# A minibinder for a plant O-methyltransferase dimerisation domain-containing protein

The target is the plant O-methyltransferase dimerisation domain-containing protein from Bacteroidales bacterium Barb6XT.

Target sequence: MFTEYWKYLTVNAACRLGLFDALKIPMTAKELGGQLNLNERNLTILLKALCSIDFLKYDDSKFSLNEKSTLLTENNPESLKYACMNWAGEH

Starting binder sequence: SLLDGYTVYVYVRENKDGDEVLIIIIANKNNPKEVAVFAVGGLDEEEFLDLLFDEEFRPPGLTKEEILEAIEWVMENPEKFIEMFIEFIKQN

Modelled complex:
Amino acid sequence: MFTEYWKYLTVNAACRLGLFDALKIPMTAKELGGQLNLNERNLTILLKALCSIDFLKYDDSKFSLNEKSTLLTENNPESLKYACMNWAGEH
Amino acid sequence: SLLDGYTVYVYVRENKDGDEVLIIIIANKNNPKEVAVFAVGGLDEEEFLDLLFDEEFRPPGLTKEEILEAIEWVMENPEKFIEMFIEFIKQN
Repeated sequence: MFTEYWKYLTVNAACRLGLFDALKIPMTAKELGGQLNLNERNLTILLKALCSIDFLKYDDSKFSLNEKSTLLTENNPESLKYACMNWAGEH
Repeated sequence: SLLDGYTVYVYVRENKDGDEVLIIIIANKNNPKEVAVFAVGGLDEEEFLDLLFDEEFRPPGLTKEEILEAIEWVMENPEKFIEMFIEFIKQN
């Protein structure tokens, strides 16, 4: 229960930061932090958390989308991004 | 900022399968009842509670009761928790 709830909260935070939309290509934490104007150390914590719950891939020092996080991009016609962000507001 | 006056603790532990689990605690320095606790990674609820009540795990200055209240607070206040978490990611 807690683990599923907290996975959702973590993914929701990533959606609100525009993290999945920024990953148009595989990027390092430094590149992504620069693009989003975020602290690299703190962003790396979020990125690793997303990898541990299978919402990002990590290879050769770069993070990239997977099938699940692709569904959370704004440009995806099947996007669940806004449904994900709205769940916290309705709780 | 939303995190002014808060301390953020980050812990890495192993679950029963040997996978790394990230635990983040955001605590108000001046009001210990304003605490948010969450775990990211492969813990089920029982496994998380077992780790949380381990004396070597608990952050200094937080009791079991305070941590349980924080878990309940996060469950009752998901929007506020998400805002605090986002502020943590933005903070230098």

Every structure and binding outcome described here is a computational prediction, not a measurement.

## The binder's third helix and surrounding sites

The first variant, Val37Trp + Ile82Phe + Phe85Asp, is predicted to bind far worse than the starting design. Originally, binder Val37 grazes target Trp6, Ile82 lies against target Leu9, Asn12, Ala13 and Arg16, and Phe85 covers target Thr10, Ala13 and Leu46. The variant cannot be placed reliably, so its contacts are unknown. A charge at position 85 would suit that largely nonpolar patch poorly, though the two new aromatic rings could also crowd the interface.

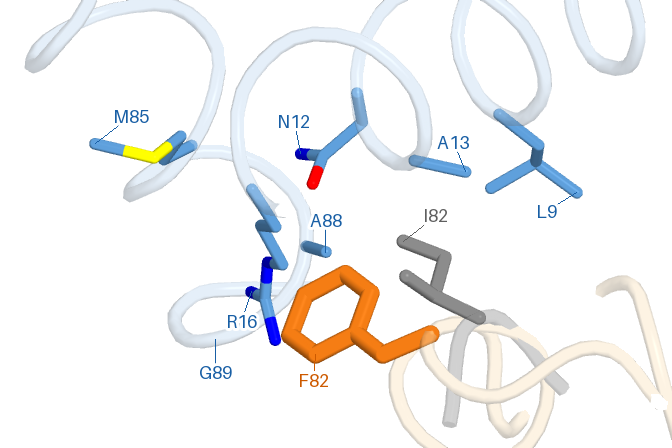
Ile82Phe, laid onto the starting pose, with the old side chain in gray, the new one in orange and target residues, including Leu9, Asn12, Ala13 and Arg16, in blue. Each close-up shows one of several predicted models, with close polar atoms joined by dashes; the text goes by what most predictions agree on, which may be fewer bonds.

Phe85Ile + Phe88Leu + Asn92Gln scores level with the starting design. Binder Ile85 keeps only target Ala13, while Leu88 retains the backbone hydrogen bond to target Asn42 but lets go of Ile45. Binder Gln92 brushes target Asn37 as well as Asn39. Nearby, binder Gln91 loses a hydrogen bond to target Asn42, and binder Ile89 gains a backbone one with target Asn39. Neither aromatic ring appears essential.

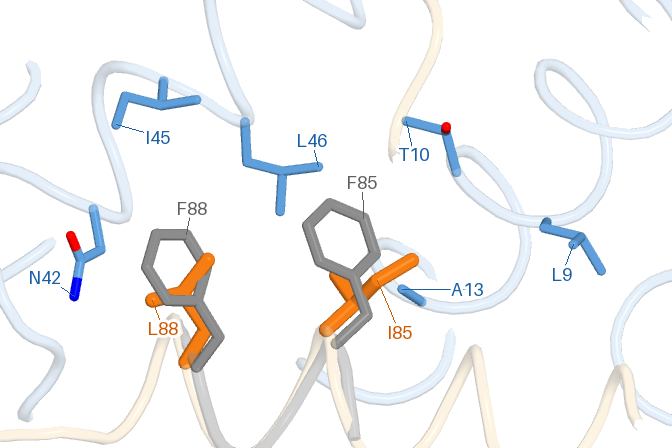
Phe85Ile and Phe88Leu beside target Thr10, Ala13, Asn42, Ile45 and Leu46.

Predicted binding is also essentially unchanged with Glu76Gln + Ile82Leu + Phe85Leu. Binder position 76 gives up a faint contact with target His91. Binder Leu82 holds target Leu9, Asn12 and Ala13 but not Arg16, and Leu85 reaches only target Ala13. Both replacements remain hydrophobic, which may be why they are tolerated.

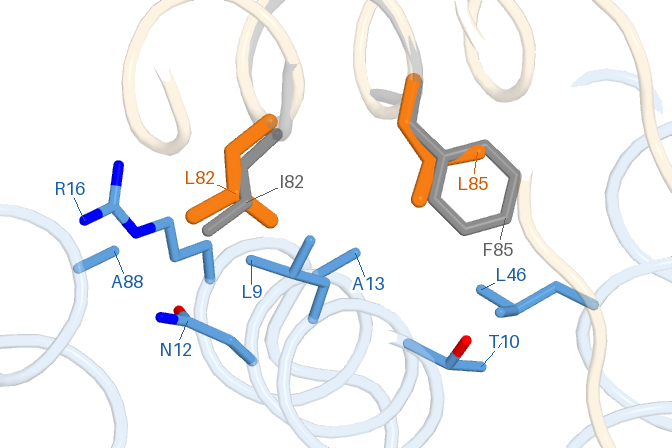
Ile82Leu and Phe85Leu with target Leu9, Thr10, Asn12, Ala13, Arg16 and Leu46.

Ala39Tyr + Pro78Val + Glu79Asn scores below the starting design, which remains the best design so far. In that design, binder Ala39 in the third strand touches target Trp6, Pro78 meets target Tyr5 and His91, and Glu79 forms a salt bridge with target Arg16. No dependable model of the variant complex emerges. Tyrosine may be too large beside the tryptophan, but the loss of a helix-starting proline or of the charge could also contribute.

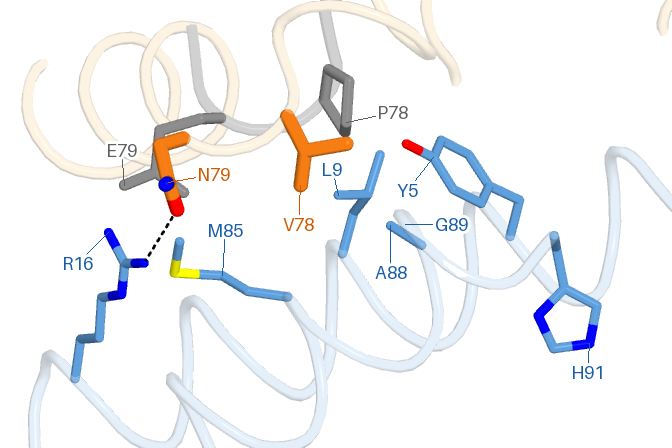
Pro78Val and Glu79Asn near target Tyr5, Arg16 and His91.

Glu45Val + Ile86Met is predicted to bind worse. Binder Glu45, in the first helix, normally rests against target Met1 and Phe2, while binder Ile86 fits among target Ala13, Arg16 and Leu17. The variant's placement is uncertain. Valine removes an acid from the target's N-terminus, and methionine replaces a compact branched group with a long flexible one; their effects cannot be separated.

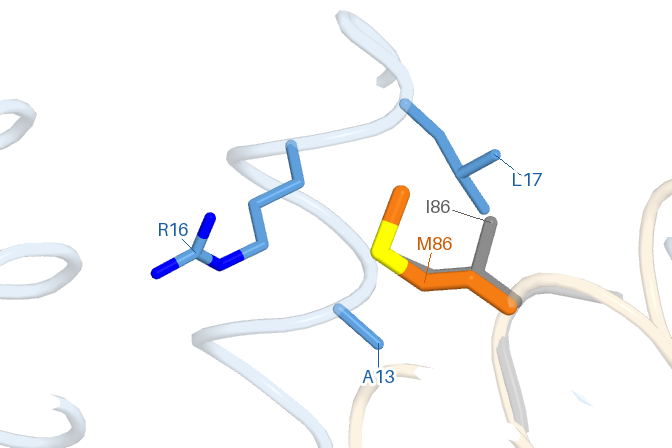
Ile86Met next to target Ala13, Arg16 and Leu17.

At the same positions, Glu45Met + Ile86Tyr scores far below the best design so far, again without a trustworthy pose. A bulky tyrosine might not fit where isoleucine meets target Ala13 and Leu17, although the simultaneous change at binder position 45 leaves this unproven.

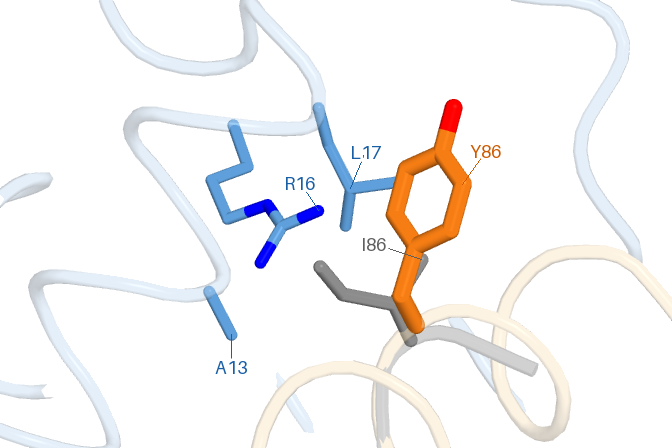
Ile86Tyr next to target Ala13, Arg16 and Leu17.

Met75Asp + Phe85Tyr makes little difference to predicted binding. In the second helix, binder Asp75 stays against target Tyr5 but loses methionine's contact with target Phe2 and its backbone hydrogen bond to Tyr5. Binder Tyr85 retains only target Ala13. New contacts, from binder Phe38 to target Leu9 and from binder Ile89 to the backbone of target Asn39, may compensate.

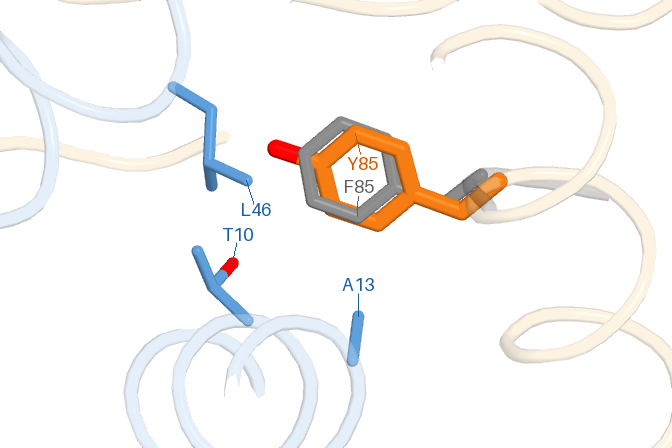
Phe85Tyr beside target Thr10, Ala13 and Leu46.

## The sheet, the flanking helices and the binder's C-terminal end

Val40Met + Glu45Met + Phe88Leu is predicted to bind worse than the best design so far. Before the changes, binder Val40 in the third strand sits against target Ala49, Glu45 against target Met1 and Phe2, and Phe88 against target Asn42 and Ile45. The new contacts cannot be established. Since Leu88 was tolerated earlier, the methionines are the likelier cause, perhaps through crowding near target Ala49.

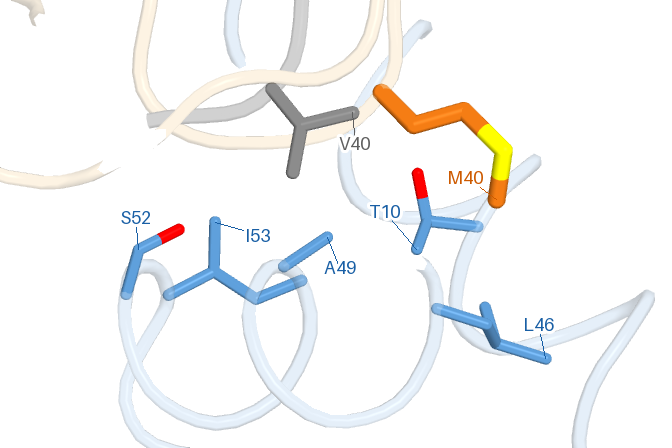
Val40Met among target Thr10, Leu46, Ala49, Ser52 and Ile53.

Val74Ile + Phe88Tyr + Lys90Ile also scores below the best design so far. Binder Val74 originally touches target Trp6, and the long chain of binder Lys90 lies along target Leu17 and Leu38. The changes add bulk at position 74, put a hydroxyl on the ring facing target Asn42 and Ile45, and shorten and neutralise position 90. With no reliable structure, the contacts cannot say which matters.

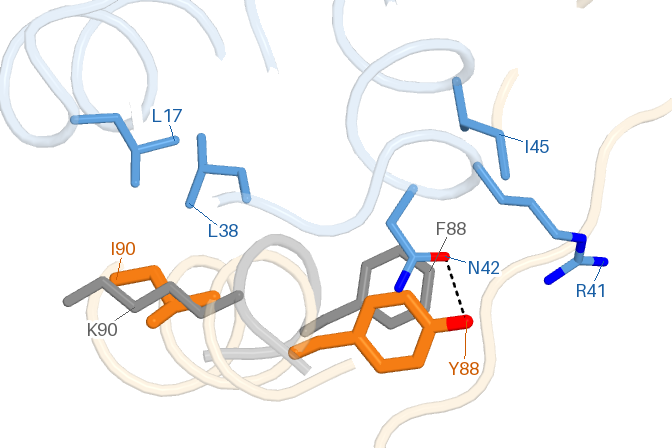
Phe88Tyr and Lys90Ile with target Leu17, Leu38, Arg41, Asn42 and Ile45.

Leu43Ile + Glu45Trp + Glu79Arg scores about the same as the best design so far. Binder loop residue 43 trades a backbone hydrogen bond to target Thr3 for a light touch, and Trp45 contacts target Phe2 but not Met1. Binder Arg79 has no stable partner, ending the salt bridge with target Arg16. That bridge, and an acid at position 45, therefore seem dispensable in this combination.

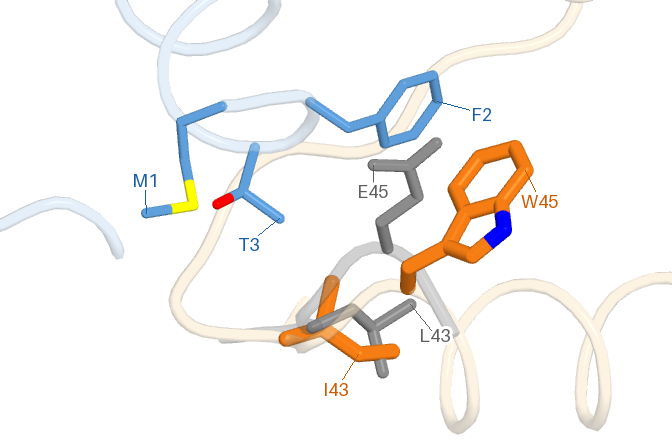
Glu45Trp and Leu43Ile near target Met1, Phe2 and Thr3.

With Glu45Gln + Glu76Asp + Ile89Leu, predicted binding again hardly moves. Binder Gln45 keeps only target Phe2, and Asp76 no longer reaches target His91. Binder Leu89 stays against target Asn42 and Leu46 and gains a backbone hydrogen bond with Asn39, but leaves Leu17, Leu38 and Leu43. The new bond may offset the thinner hydrophobic packing.

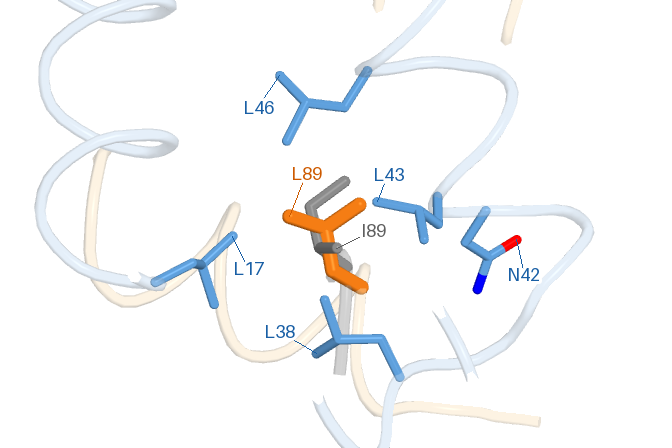
Ile89Leu among target Leu17, Leu38, Asn42, Leu43 and Leu46.

Ile82Leu + Lys90Arg is predicted to bind far better and becomes the best design so far, so both changes are carried forward. Binder Leu82 meets the same target residues as isoleucine did (Leu9, Asn12, Ala13 and Arg16), and Arg90 still lies along target Leu17 and Leu38. Elsewhere, binder Glu20 gains a salt bridge with target Lys48, Asp19 reaches target Ser52 and Phe38 reaches target Leu9, while contacts with target Thr10, Ile45 and Leu46 thin out.

These contacts do not readily explain so large a gain. Leucine and arginine both favor helices and might stabilise the third helix. However, Leu82 brought no gain alongside other changes earlier, and neither change is tested alone.

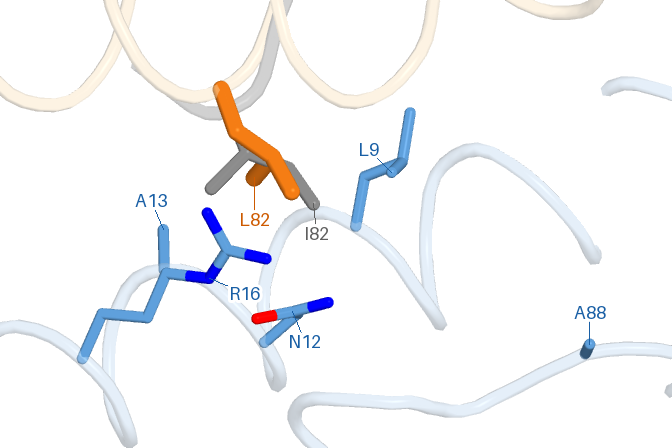
Ile82Leu with target Leu9, Asn12, Ala13, Arg16 and Ala88.

## The target's N-terminus and the binder's strands

Phe38Met + Glu45Asp + Ile71Ala scores above the best design so far, and all three changes are kept. Binder Met38 retains target Trp6 but gives up Leu9 and Thr10, while Ala71, though smaller, still touches target Phe2 and Trp6. Binder Glu45 had hydrogen-bonded to the backbone of target Met1. Asp45 instead bonds to the backbone of target Phe2 and Thr3 and to the Thr3 side chain. These residues begin a helix, where free backbone NH groups suit a short carboxylate.

Binder Leu22 also shifts from target Ile45 to Lys48 and Ala49, and the salt bridge from binder Glu20 disappears. This variant alone cannot divide the credit among its changes.

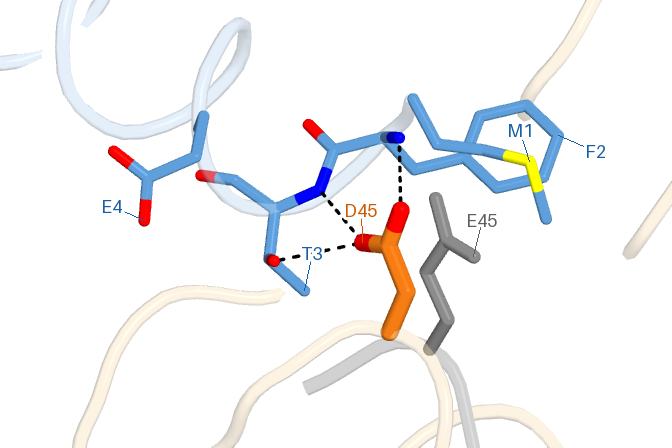
Glu45Asp beside target Met1, Phe2, Thr3 and Glu4.

Leu43Ile, now made alone, is predicted to bind better and is carried forward. Both the old and new binder side chains only skim target Thr3 and Lys7, so direct contacts do not explain the gain. The β-branched isoleucine may adjust the loop preceding the first helix, and binder Leu22 regains target Ile45. The same change gave no net benefit alongside Trp45 and Arg79, so its value may depend on context.

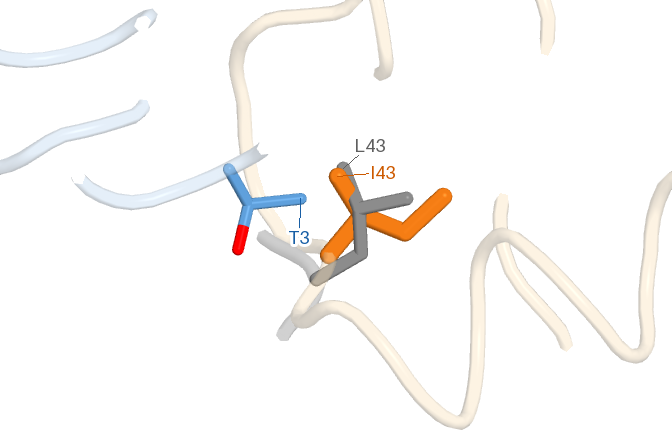
Leu43Ile near target Thr3.

Val37Ala scores on a par with the best design so far and is not kept. Binder Val37 makes a backbone hydrogen bond to target Trp6, whereas Ala37 has only a faint contact there, and binder Leu22 loses target Ile45. The valine side chain apparently contributes little.

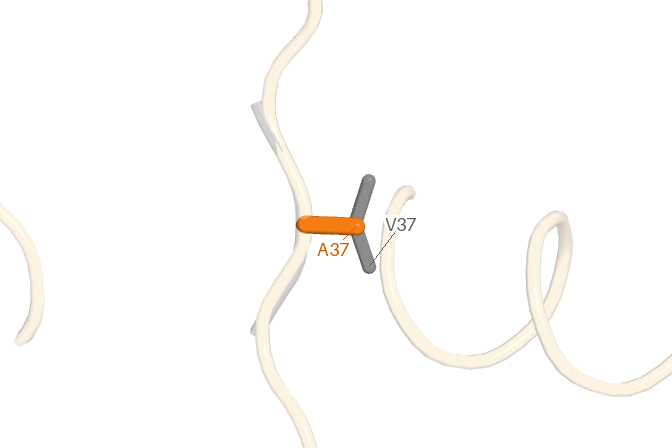
Val37Ala, with no target residue close enough to be drawn.

Leu22Thr is predicted to bind worse. From the second strand, binder Leu22 spans target Ile45, Lys48 and Ala49, but the shorter, more polar threonine reaches only Ile45. Binder Val10 and Val40 also lose target Ile45 and Ile53, respectively. New polar contacts with target Lys48 and Ser52 seem not to make up for the reduced hydrophobic cover.

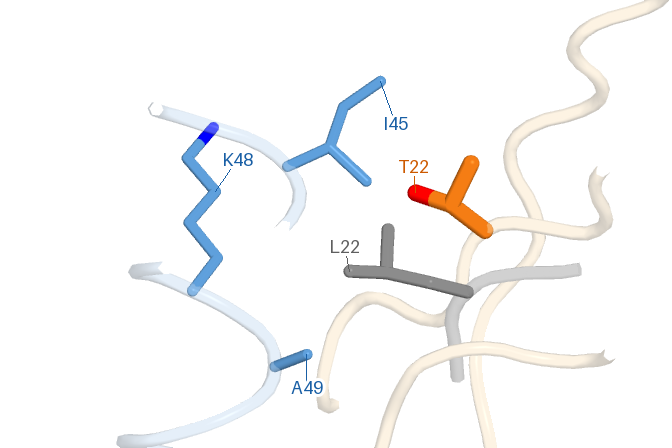
Leu22Thr facing target Ile45, Lys48 and Ala49.

Asp45Glu scores far below the best design so far. Binder Glu45 still contacts target Met1 and Phe2 and bonds to their backbone, but all of aspartate's hydrogen bonds with target Thr3 are gone. Binder Leu22 also loses target Lys48 and Ala49, and Val40 loses target Ile53. Because the charge is unchanged, the extra methylene probably spoils the geometry at the start of the helix. This reversal supports an important role for Asp45 in the earlier triple change.

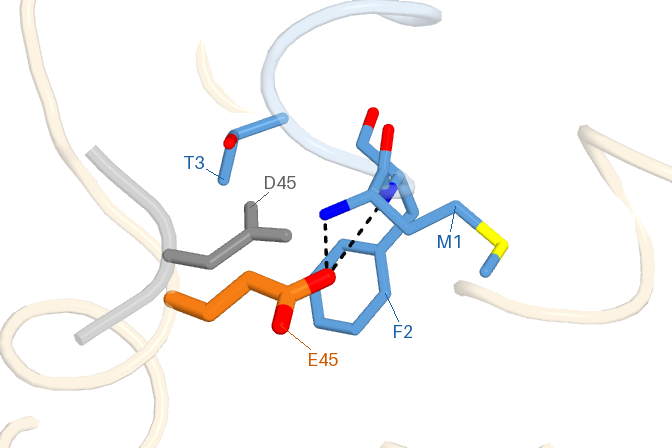
Asp45Glu beside target Met1, Phe2 and Thr3.

## The interface as a whole

The best design overall carries Phe38Met + Leu43Ile + Glu45Asp + Ile71Ala + Ile82Leu + Lys90Arg. It is predicted to bind far better than the starting design, with a confidently modelled interface.

Final binder sequence: SLLDGYTVYVYVRENKDGDEVLIIIIANKNNPKEVAVMAVGGIDDEEFLDLLFDEEFRPPGLTKEEILEAAEWVMENPEKFLEMFIEFIRQN

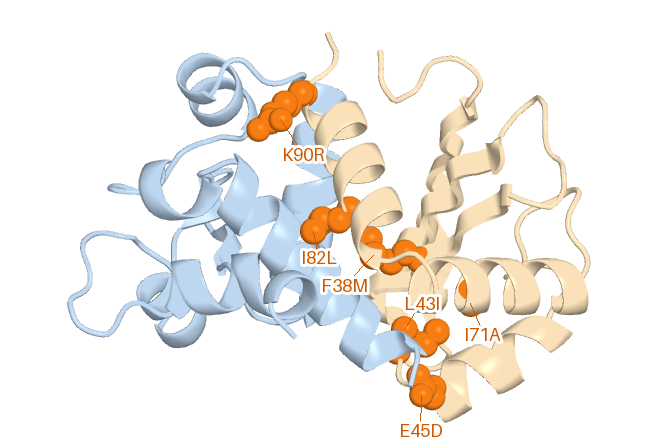
The final complex, with the target in pale blue, the binder in pale orange and side chains that differ from the start as orange spheres.

The predictions favor a largely hydrophobic binder surface with a precisely placed polar anchor. The clearest preferences, each supported by a single change, are aspartate over glutamate at binder position 45 for target Phe2 and Thr3, isoleucine over leucine at nearby 43, and leucine over threonine at 22 for target Ile45, Lys48 and Ala49.

Around target Phe2, Tyr5 and Trp6, the favored design places nonpolar binder residues: Met38, Ala39, Phe48, Ala71, Met75 and Pro78. Its third helix presents Phe81, Leu82, Phe85, Ile86 and Ile89 to the stretch from target Leu9 to Leu17, with Phe88 against target Asn42 and Ile45. Binder Arg90 lies along target Leu17 and Leu38, and is favored together with Leu82. Binder position 85 accepts several hydrophobic or aromatic side chains, and the salt bridge from binder Glu79 to target Arg16 appears optional.

The predictions argue most directly against lengthening binder Asp45 or making Leu22 small and polar. More tentatively, since these changes came only in combinations, they discourage a charge at binder position 85 and bulkier side chains at 37, 39, 40, 82 and 86.